# Reading a nanobody interface, side chain by side chain

The target, a Gibberella zeae protein annotated "Chromosome 1, complete genome", possibly a single domain: MPSDLGQDQWRCDEWVYDRRQQVVPCNTIHSMASKYCRRCDKPRGAGAKALKNGVEIGMLMSVQLGEEDWALTPATSERGTHGHI

The starting nanobody: EVQLVESGGGLVQPGGSLRLSCAASGRIDSDGGMGWYRQAPGKGRELVAGILVSDGATGYADSVKGRFTISRDNAKNTLYLQMNSLRPEDTAVYYCAFKDIYYVGGPEDDSLYWGQGTLVTVSS

The two are predicted to dock like this:
């Protein structure tokens, strides 16, 4: 499958208005079997976080013509930033 | 192929101020959004402030509301984060981000771009 980081869930990072009319990320979590966010009512998009066993391991970098490009987030891995700069 | 370059990070005392800048190169269309995220060591990357390109709506994390201001200069293609009343817990690498929404044949096409990050240290 195109989602081969090994994630079992994803967290929606769509920017939505909240009750106070502020822009916030959606933050709704879904299994990888569900392509649509139940809050946003649209397919997952760039910015979605890849989760494995509750740990953030990467993010969705782009969607083009339905093709998802997931990447490990090197600066956001458990070991901190590579190179610091 | 948008490139994002952050600047303005540094060392500042508690109560001080810094202004972060993010120069964007490439096309920024009206369907996307820009924002600042931060990541402290051992923590996840959290949204600090965001601005929608389409209507300029802004939002802030509760932890920074009233202290930080996001703004955008469309003529210079630059995003700013004015940080006032800084606290030690604001110490983090700050990232500029752009979510580009475009069409190349599908209505769901998007790409996320990140800058390299700029370190802000708040310490006495």
């Amino acid at each position: 499958m195109p989602s081969d980081l090994g994630q079992d869930q994803w967290r929606c990072d769509e920017w939505v208005y909240d009750r106070r009319q502020q822009v916030v990320p959606c933050n709704t979590i879904h299994s990888m079997a569900s392509k649509y966010c139940r809050r946003c009512d649209k397919p997952r998009g760039a910015g979605a976080k890849a989760l494995k066993n509750g740990v953030e391991i990467g993010m969705l970098m782009s969607v083009q013509l339905g093709e998802e490009d997931w990447a490990l987030t090197p600066a956001t891995s458990e070991r901190g930033t590579h190179g610091h700069i | 192929e948008v490139q994002l370059v952050e600047s303005g990070g540094g060392l500042v005392q508690p109560g001080g101020s810094l202004r972060l800048s993010c120069a964007a190169s490439g096309r920024i269309d009206s369907d996307g959004g820009m924002g600042w995220y931060r990541q402290a060591p051992g923590k996840g990357r959290e949204l600090v402030a965001g601005i929608l390109v389409s209507d300029g709506a802004t939002g802030y994390a509760d932890s920074v509301k009233g202290r930080f201001t996001i703004s955008r200069d469309n003529a210079k293609n630059t995003l700013y984060l004015q940080m006032n009343s800084l606290r030690p817990e604001d110490t983090a690498v700050y990232y500029c981000a752009f979510k580009d929404i475009y069409y190349v044949g599908g209505p769901e096409d998007d790409s996320l771009y990140w800058g390299q990050g700029t370190l802000v240290t708040v310490s006495s």

The site combines two target surfaces. One presents Trp15, Tyr17, Val23 and Pro25, beside acidic Asp13 and Glu14. The other comprises the strand from Met59 to Gln64 and the neighboring Gly45 and Ala46. The nanobody meets them with CDR2, CDR3 and its framework.

All structures and binding effects here are computed, not measured, and may be mistaken. Numbering is sequential along each chain, without an antibody scheme. Changes are always in the binder, and each variant is compared with the template, the best design so far.

## CDR3 and the CDR2 face

The first variant changes isoleucine 101 to valine, aspartate 109 to glutamate and aspartate 110 to threonine. Predicted binding is unchanged. Position 101 has no lasting contact either way. Thr110 removes a negative charge near target Glu14, but Glu109 loses a hydrogen bond to the backbone of target Leu65, so the effects may cancel.

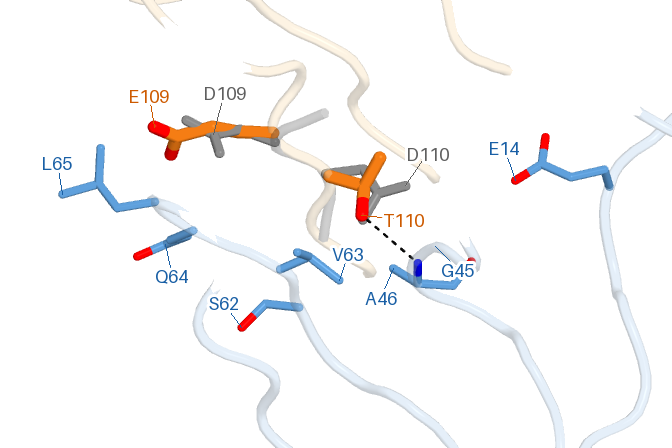
Aspartate 109 to glutamate and aspartate 110 to threonine near target Glu14, Ala46 and Leu65, with old side chains gray, new ones orange and target residues blue. Throughout, dashed lines are the polar contacts of just the one model drawn; some don't hold up in repeat predictions, and the text doesn't count them.

Changing aspartate 55 to asparagine, glycine 59 to histidine and lysine 99 to tyrosine ranks far worse. No reliable pose emerges. In the template, Asp55 hydrogen-bonds to target Tyr17 and Lys99 forms a salt bridge with target Glu14; disturbing either could matter.

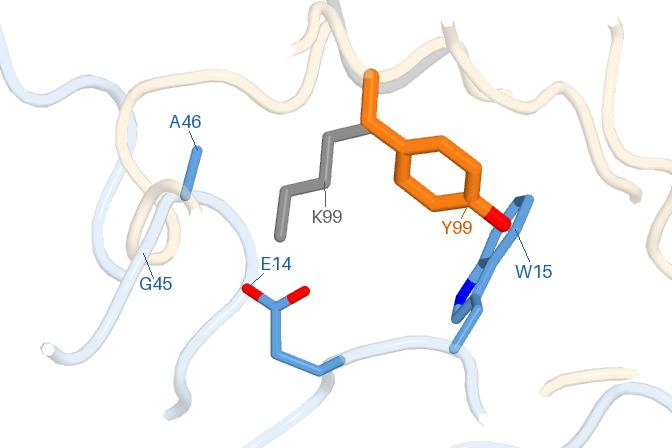
Lysine 99 to tyrosine, overlaid on the template's pose near target Glu14, Trp15 and Ala46.

Aspartate 55 to tyrosine, glycine 59 to alanine and aspartate 110 to glutamate are together predicted to destabilize the complex severely. The binder cannot be placed confidently. Glutamate lengthens an acid already near target Glu14, and tyrosine replaces the partner of target Tyr17, but neither is tested alone.

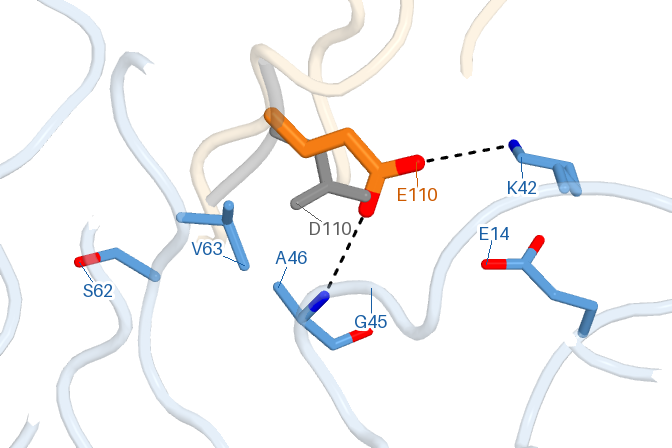
Aspartate 110 to glutamate near target Glu14, Ala46 and Val63.

The combination of alanine 57 to phenylalanine, glycine 59 to methionine and aspartate 110 to serine is predicted to be neutral. Phe57 reaches target Val23, Met59 lies against target Trp15 and Pro25, and Ser110 keeps the hydrogen bonds to the target backbone. However, binder Leu52 and Asp55 let go of target Tyr17, perhaps offsetting the added hydrophobic contact.

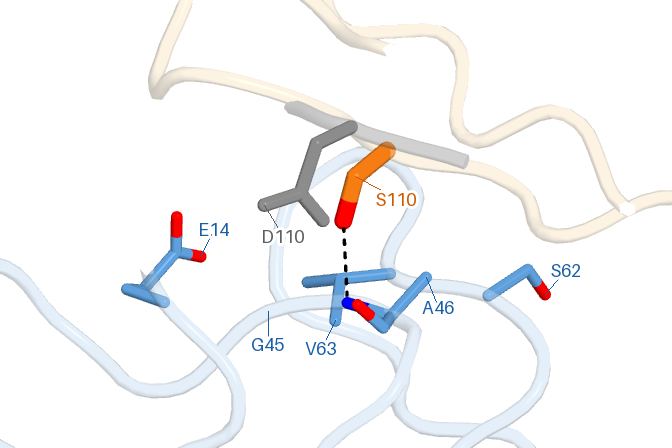
Aspartate 110 to serine beside target Gly45, Ala46 and Val63.

With glycine 35 to aspartate, glycine 59 to leucine and lysine 99 to glycine, predicted binding is greatly reduced. The pose is uncertain. Plausible costs include putting a charge beside target Trp15, which Gly35 only grazes, and deleting the Lys99 salt bridge.

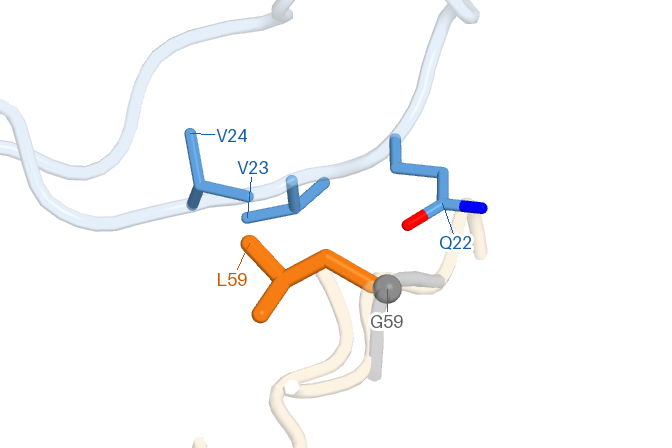
Glycine 59 to leucine, overlaid on the template's pose beside target Gln22, Val23 and Val24.

## CDR3 between the acidic patch and the strand

The variant with glutamate 108 to arginine and aspartate 109 to glutamate ranks better and becomes the template. Glu108 made little contact, whereas Arg108 forms a salt bridge with target Glu14, despite approaching the positive target Lys42. Binder Lys99 switches from Glu14 to target Asp13, so each acid now has a partner, a likely source of the gain. Glu109 keeps its hydrogen bond to target Leu65 and also rests against that residue.

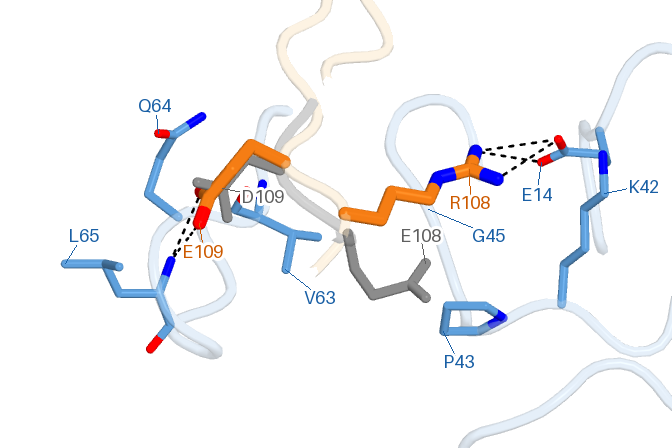
Glutamate 108 to arginine and aspartate 109 to glutamate near target Glu14, Lys42, Gln64 and Leu65.

Glutamate 109 to valine with aspartate 110 to glutamate is predicted to bind worse. Valine's side chain cannot hydrogen-bond, and contact with target Leu65 disappears. Glu110 brings its charge close to target Glu14 and fits less snugly against target Ala46 and Val63.

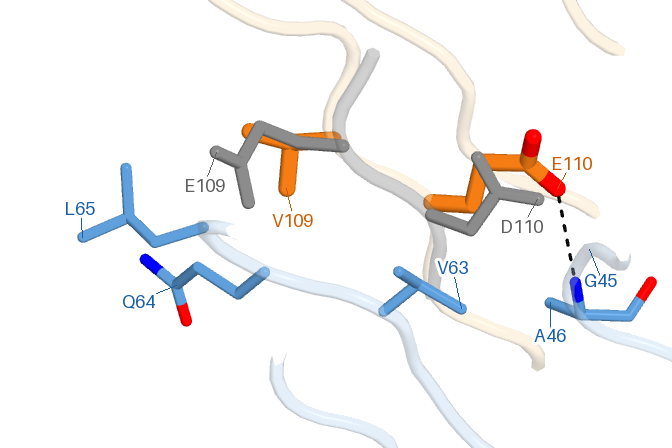
Glutamate 109 to valine and aspartate 110 to glutamate near target Ala46, Val63 and Leu65.

Changing glycine 50 to tyrosine, glycine 59 to aspartate and serine 111 to glycine is predicted to be strongly deleterious. There is no dependable pose to inspect. Tyrosine may crowd target Trp15, while glycine cannot supply Ser111's side-chain hydrogen bond to target Gln64.

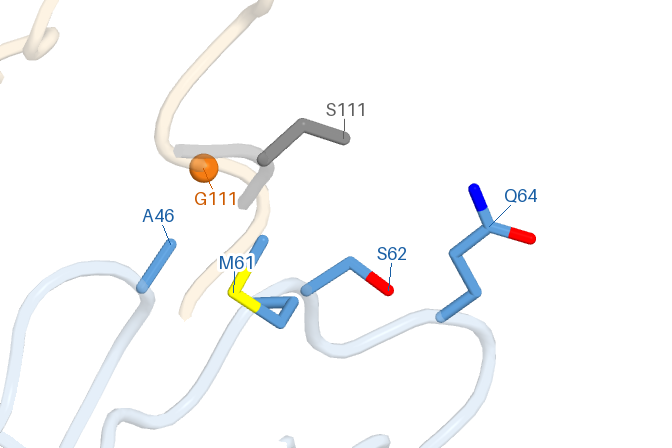
Serine 111 to glycine near target Ser62 and Gln64.

Aspartate 110 to tyrosine with serine 111 to asparagine ranks worse. Asn111 still hydrogen-bonds to target Gln64. Tyr110 gains a hydrogen bond to target Glu14 but loses those to target Ala46 and Gln64, suggesting that a large ring fits this spot poorly.

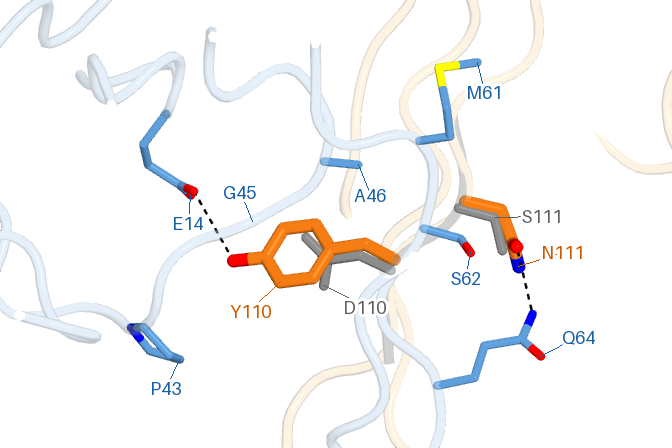
Aspartate 110 to tyrosine and serine 111 to asparagine near target Glu14, Ala46 and Gln64.

Aspartate 110 to threonine, on its own, is predicted to stabilize the complex and is carried forward. Threonine retains the hydrogen bonds to the backbones of target Ala46 and Val63, while losing the one to target Gln64. It adds no contact, so the benefit may come from placing a small, uncharged side chain near an acidic surface. The first variant contained this change without a gain, but on another template and with other changes.

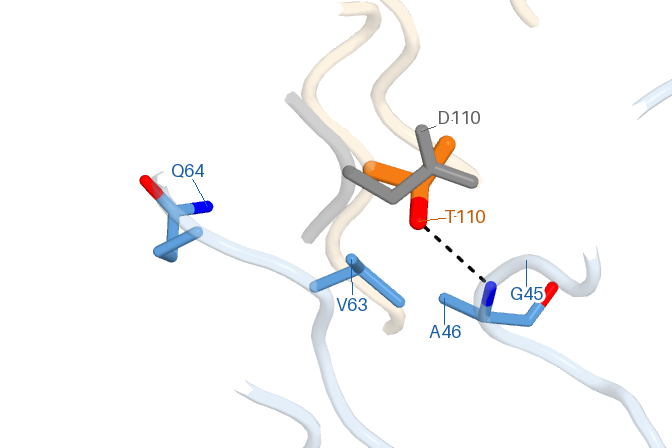
Aspartate 110 to threonine beside target Gly45, Ala46 and Val63.

## The strand edge and the Trp15 surface

Glycine 33 to valine, proline 107 to isoleucine and serine 111 to threonine improve predicted binding, giving a new template. Thr111 keeps the hydrogen bond to target Gln64 and adds contact with target Ser62. Val33 only brushes target Trp15, and position 107 stays out of steady contact. The pose also shifts: binder Arg108 meets target Pro43 and binder Leu112 meets target Ala46, while CDR2 loses some packing. No single change can take the credit.

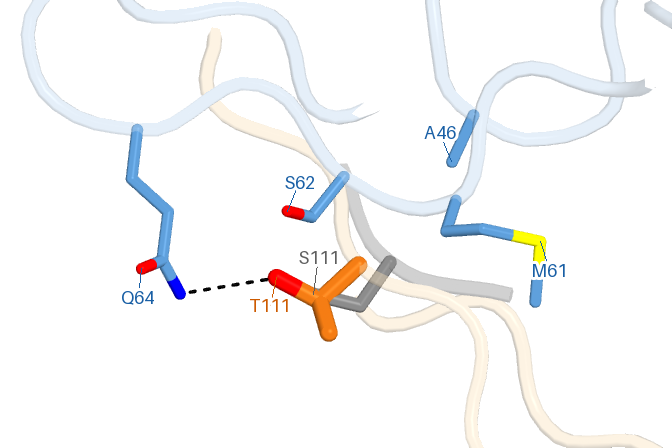
Serine 111 to threonine beside target Ser62 and Gln64.

The variant carrying leucine 52 to tryptophan, lysine 99 to arginine and leucine 112 to alanine ranks far worse. Arg99 preserves lysine's interactions, and Trp52 trades target Tyr17 for Trp15 and Val23. Ala112 keeps its backbone pairing with target Met61 but no longer covers target Ala46, and binder Trp114 loses Met61. Loosened hydrophobic packing is a possible cause.

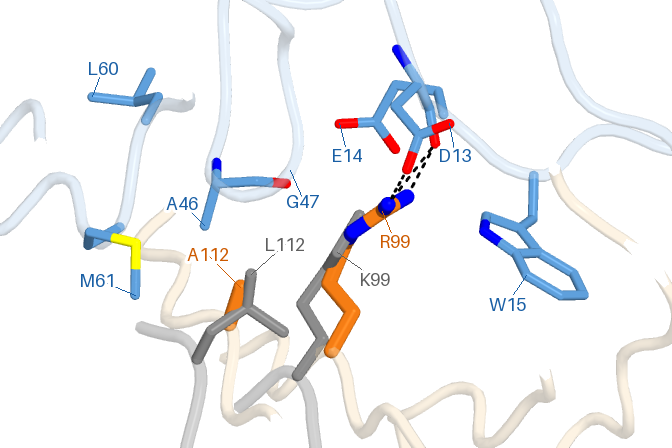
Lysine 99 to arginine and leucine 112 to alanine near target Asp13, Ala46 and Met61.

Methionine 34 to leucine, leucine 52 to phenylalanine and threonine 111 to tyrosine are together predicted to be beneficial, and all enter the template. Phe52 leaves target Tyr17 for Trp15 and Val23, a hydrophobic surface suited to an aromatic ring. Tyr111 gives up the hydrogen bond to target Gln64 and lies across it and Ser62. Position 34 has no steady target contact. Either ring could contribute.

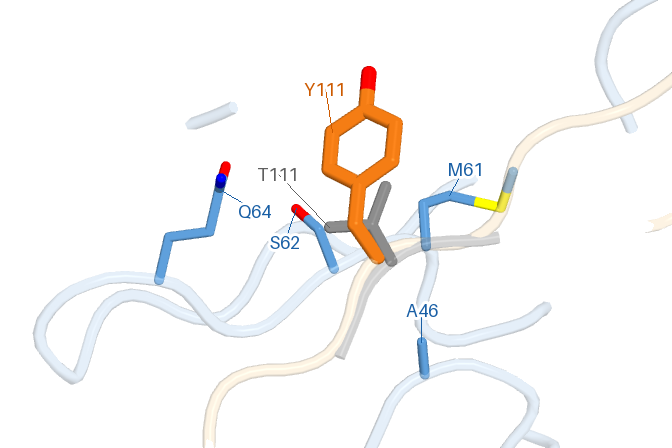
Threonine 111 to tyrosine beside target Ser62 and Gln64.

Tyrosine 111 to tryptophan alone is predicted to bind worse. Both rings touch target Ser62 and Gln64, so the contacts do not explain the drop.

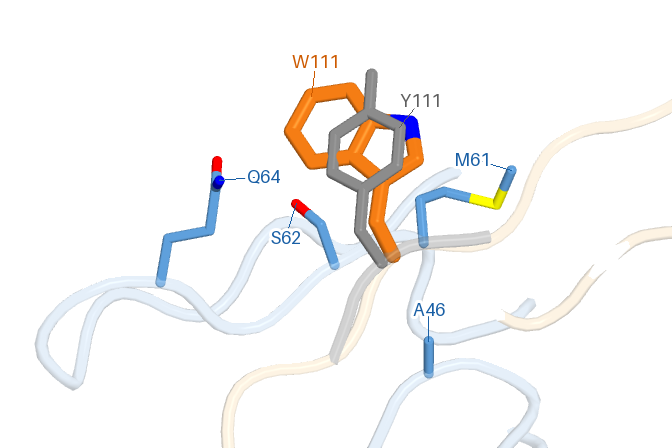
Tyrosine 111 to tryptophan beside target Ser62 and Gln64.

Lysine 99 to tyrosine, tyrosine 102 to asparagine and tyrosine 111 to threonine leave predicted binding unchanged. Tyr99 abandons the salt bridge with target Asp13 but hydrogen-bonds to target Glu14 and rests on it and Ala46. Positions 102 and 111 lose target Gln64, while binder Val33 settles against target Trp15. Position 99 evidently need not be positive in this setting.

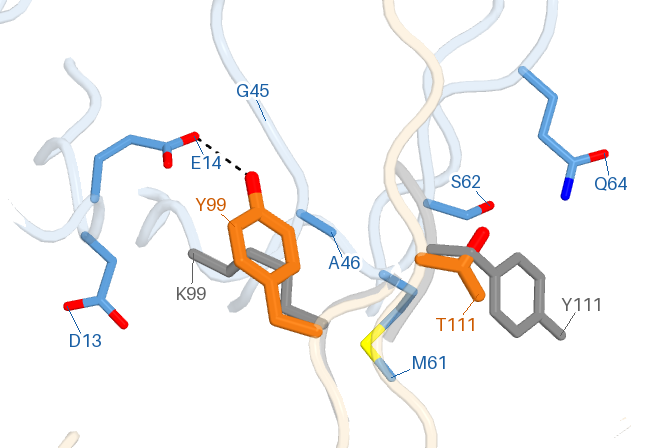
Lysine 99 to tyrosine and tyrosine 111 to threonine near target Asp13, Glu14, Ser62 and Gln64.

Glycine 50 to phenylalanine, tyrosine 102 to glycine and threonine 110 to histidine are predicted to destabilize the complex greatly. No convincing pose remains. Rings at 50 and 110 may be too bulky, and glycine removes Tyr102's hydrogen bond to target Gln64.

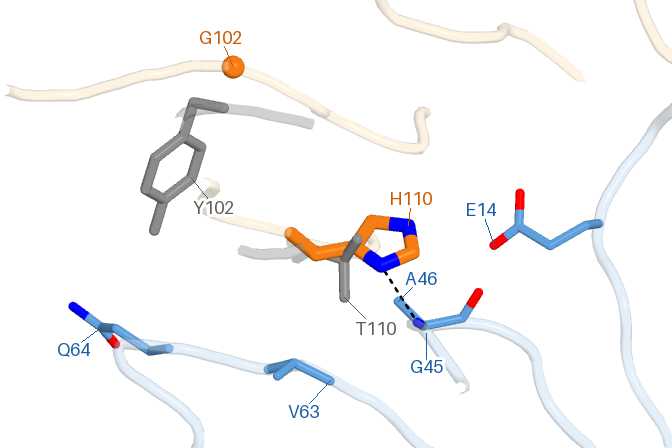
Tyrosine 102 to glycine and threonine 110 to histidine near target Ala46, Val63 and Gln64.

## The interface as a whole

The best design is the template that introduced Phe52 and Tyr111. It also carries Val33, Leu34, Ile107, Arg108, Glu109 and Thr110, ranks far better than the start, and has a confidently predicted interface.

Its sequence: EVQLVESGGGLVQPGGSLRLSCAASGRIDSDGVLGWYRQAPGKGRELVAGIFVSDGATGYADSVKGRFTISRDNAKNTLYLQMNSLRPEDTAVYYCAFKDIYYVGGIRETYLYWGQGTLVTVSS

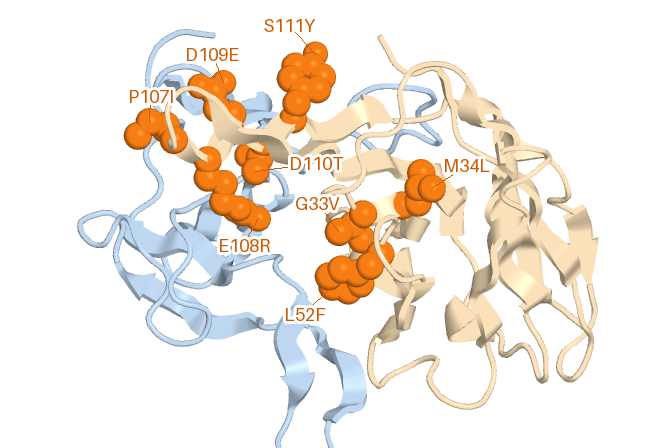
The final complex, with the target pale blue, the binder pale orange and side chains that differ from the start as orange spheres.

The predictions favor a CDR3 that pairs its backbone with target Met61 and Val63 through binder positions 112 and 110. Position 110 does best with small, uncharged threonine. Lys99 and Arg108 complement target Asp13 and Glu14, although tyrosine can serve at 99. Glu109 hydrogen-bonds to target Leu65, and Tyr111 covers target Ser62 and Gln64. Hydrophobic side chains complete the fit: binder Leu47 and Phe52 on the target's Trp15 surface, Leu112 on target Ala46, and Trp114 on target Met59 and Met61.

The predictions disfavor tryptophan at 111. From combined changes, and therefore less certainly, they also argue against glutamate or a ring at 110, a ring at 50, replacing Asp55, and shortening Leu112.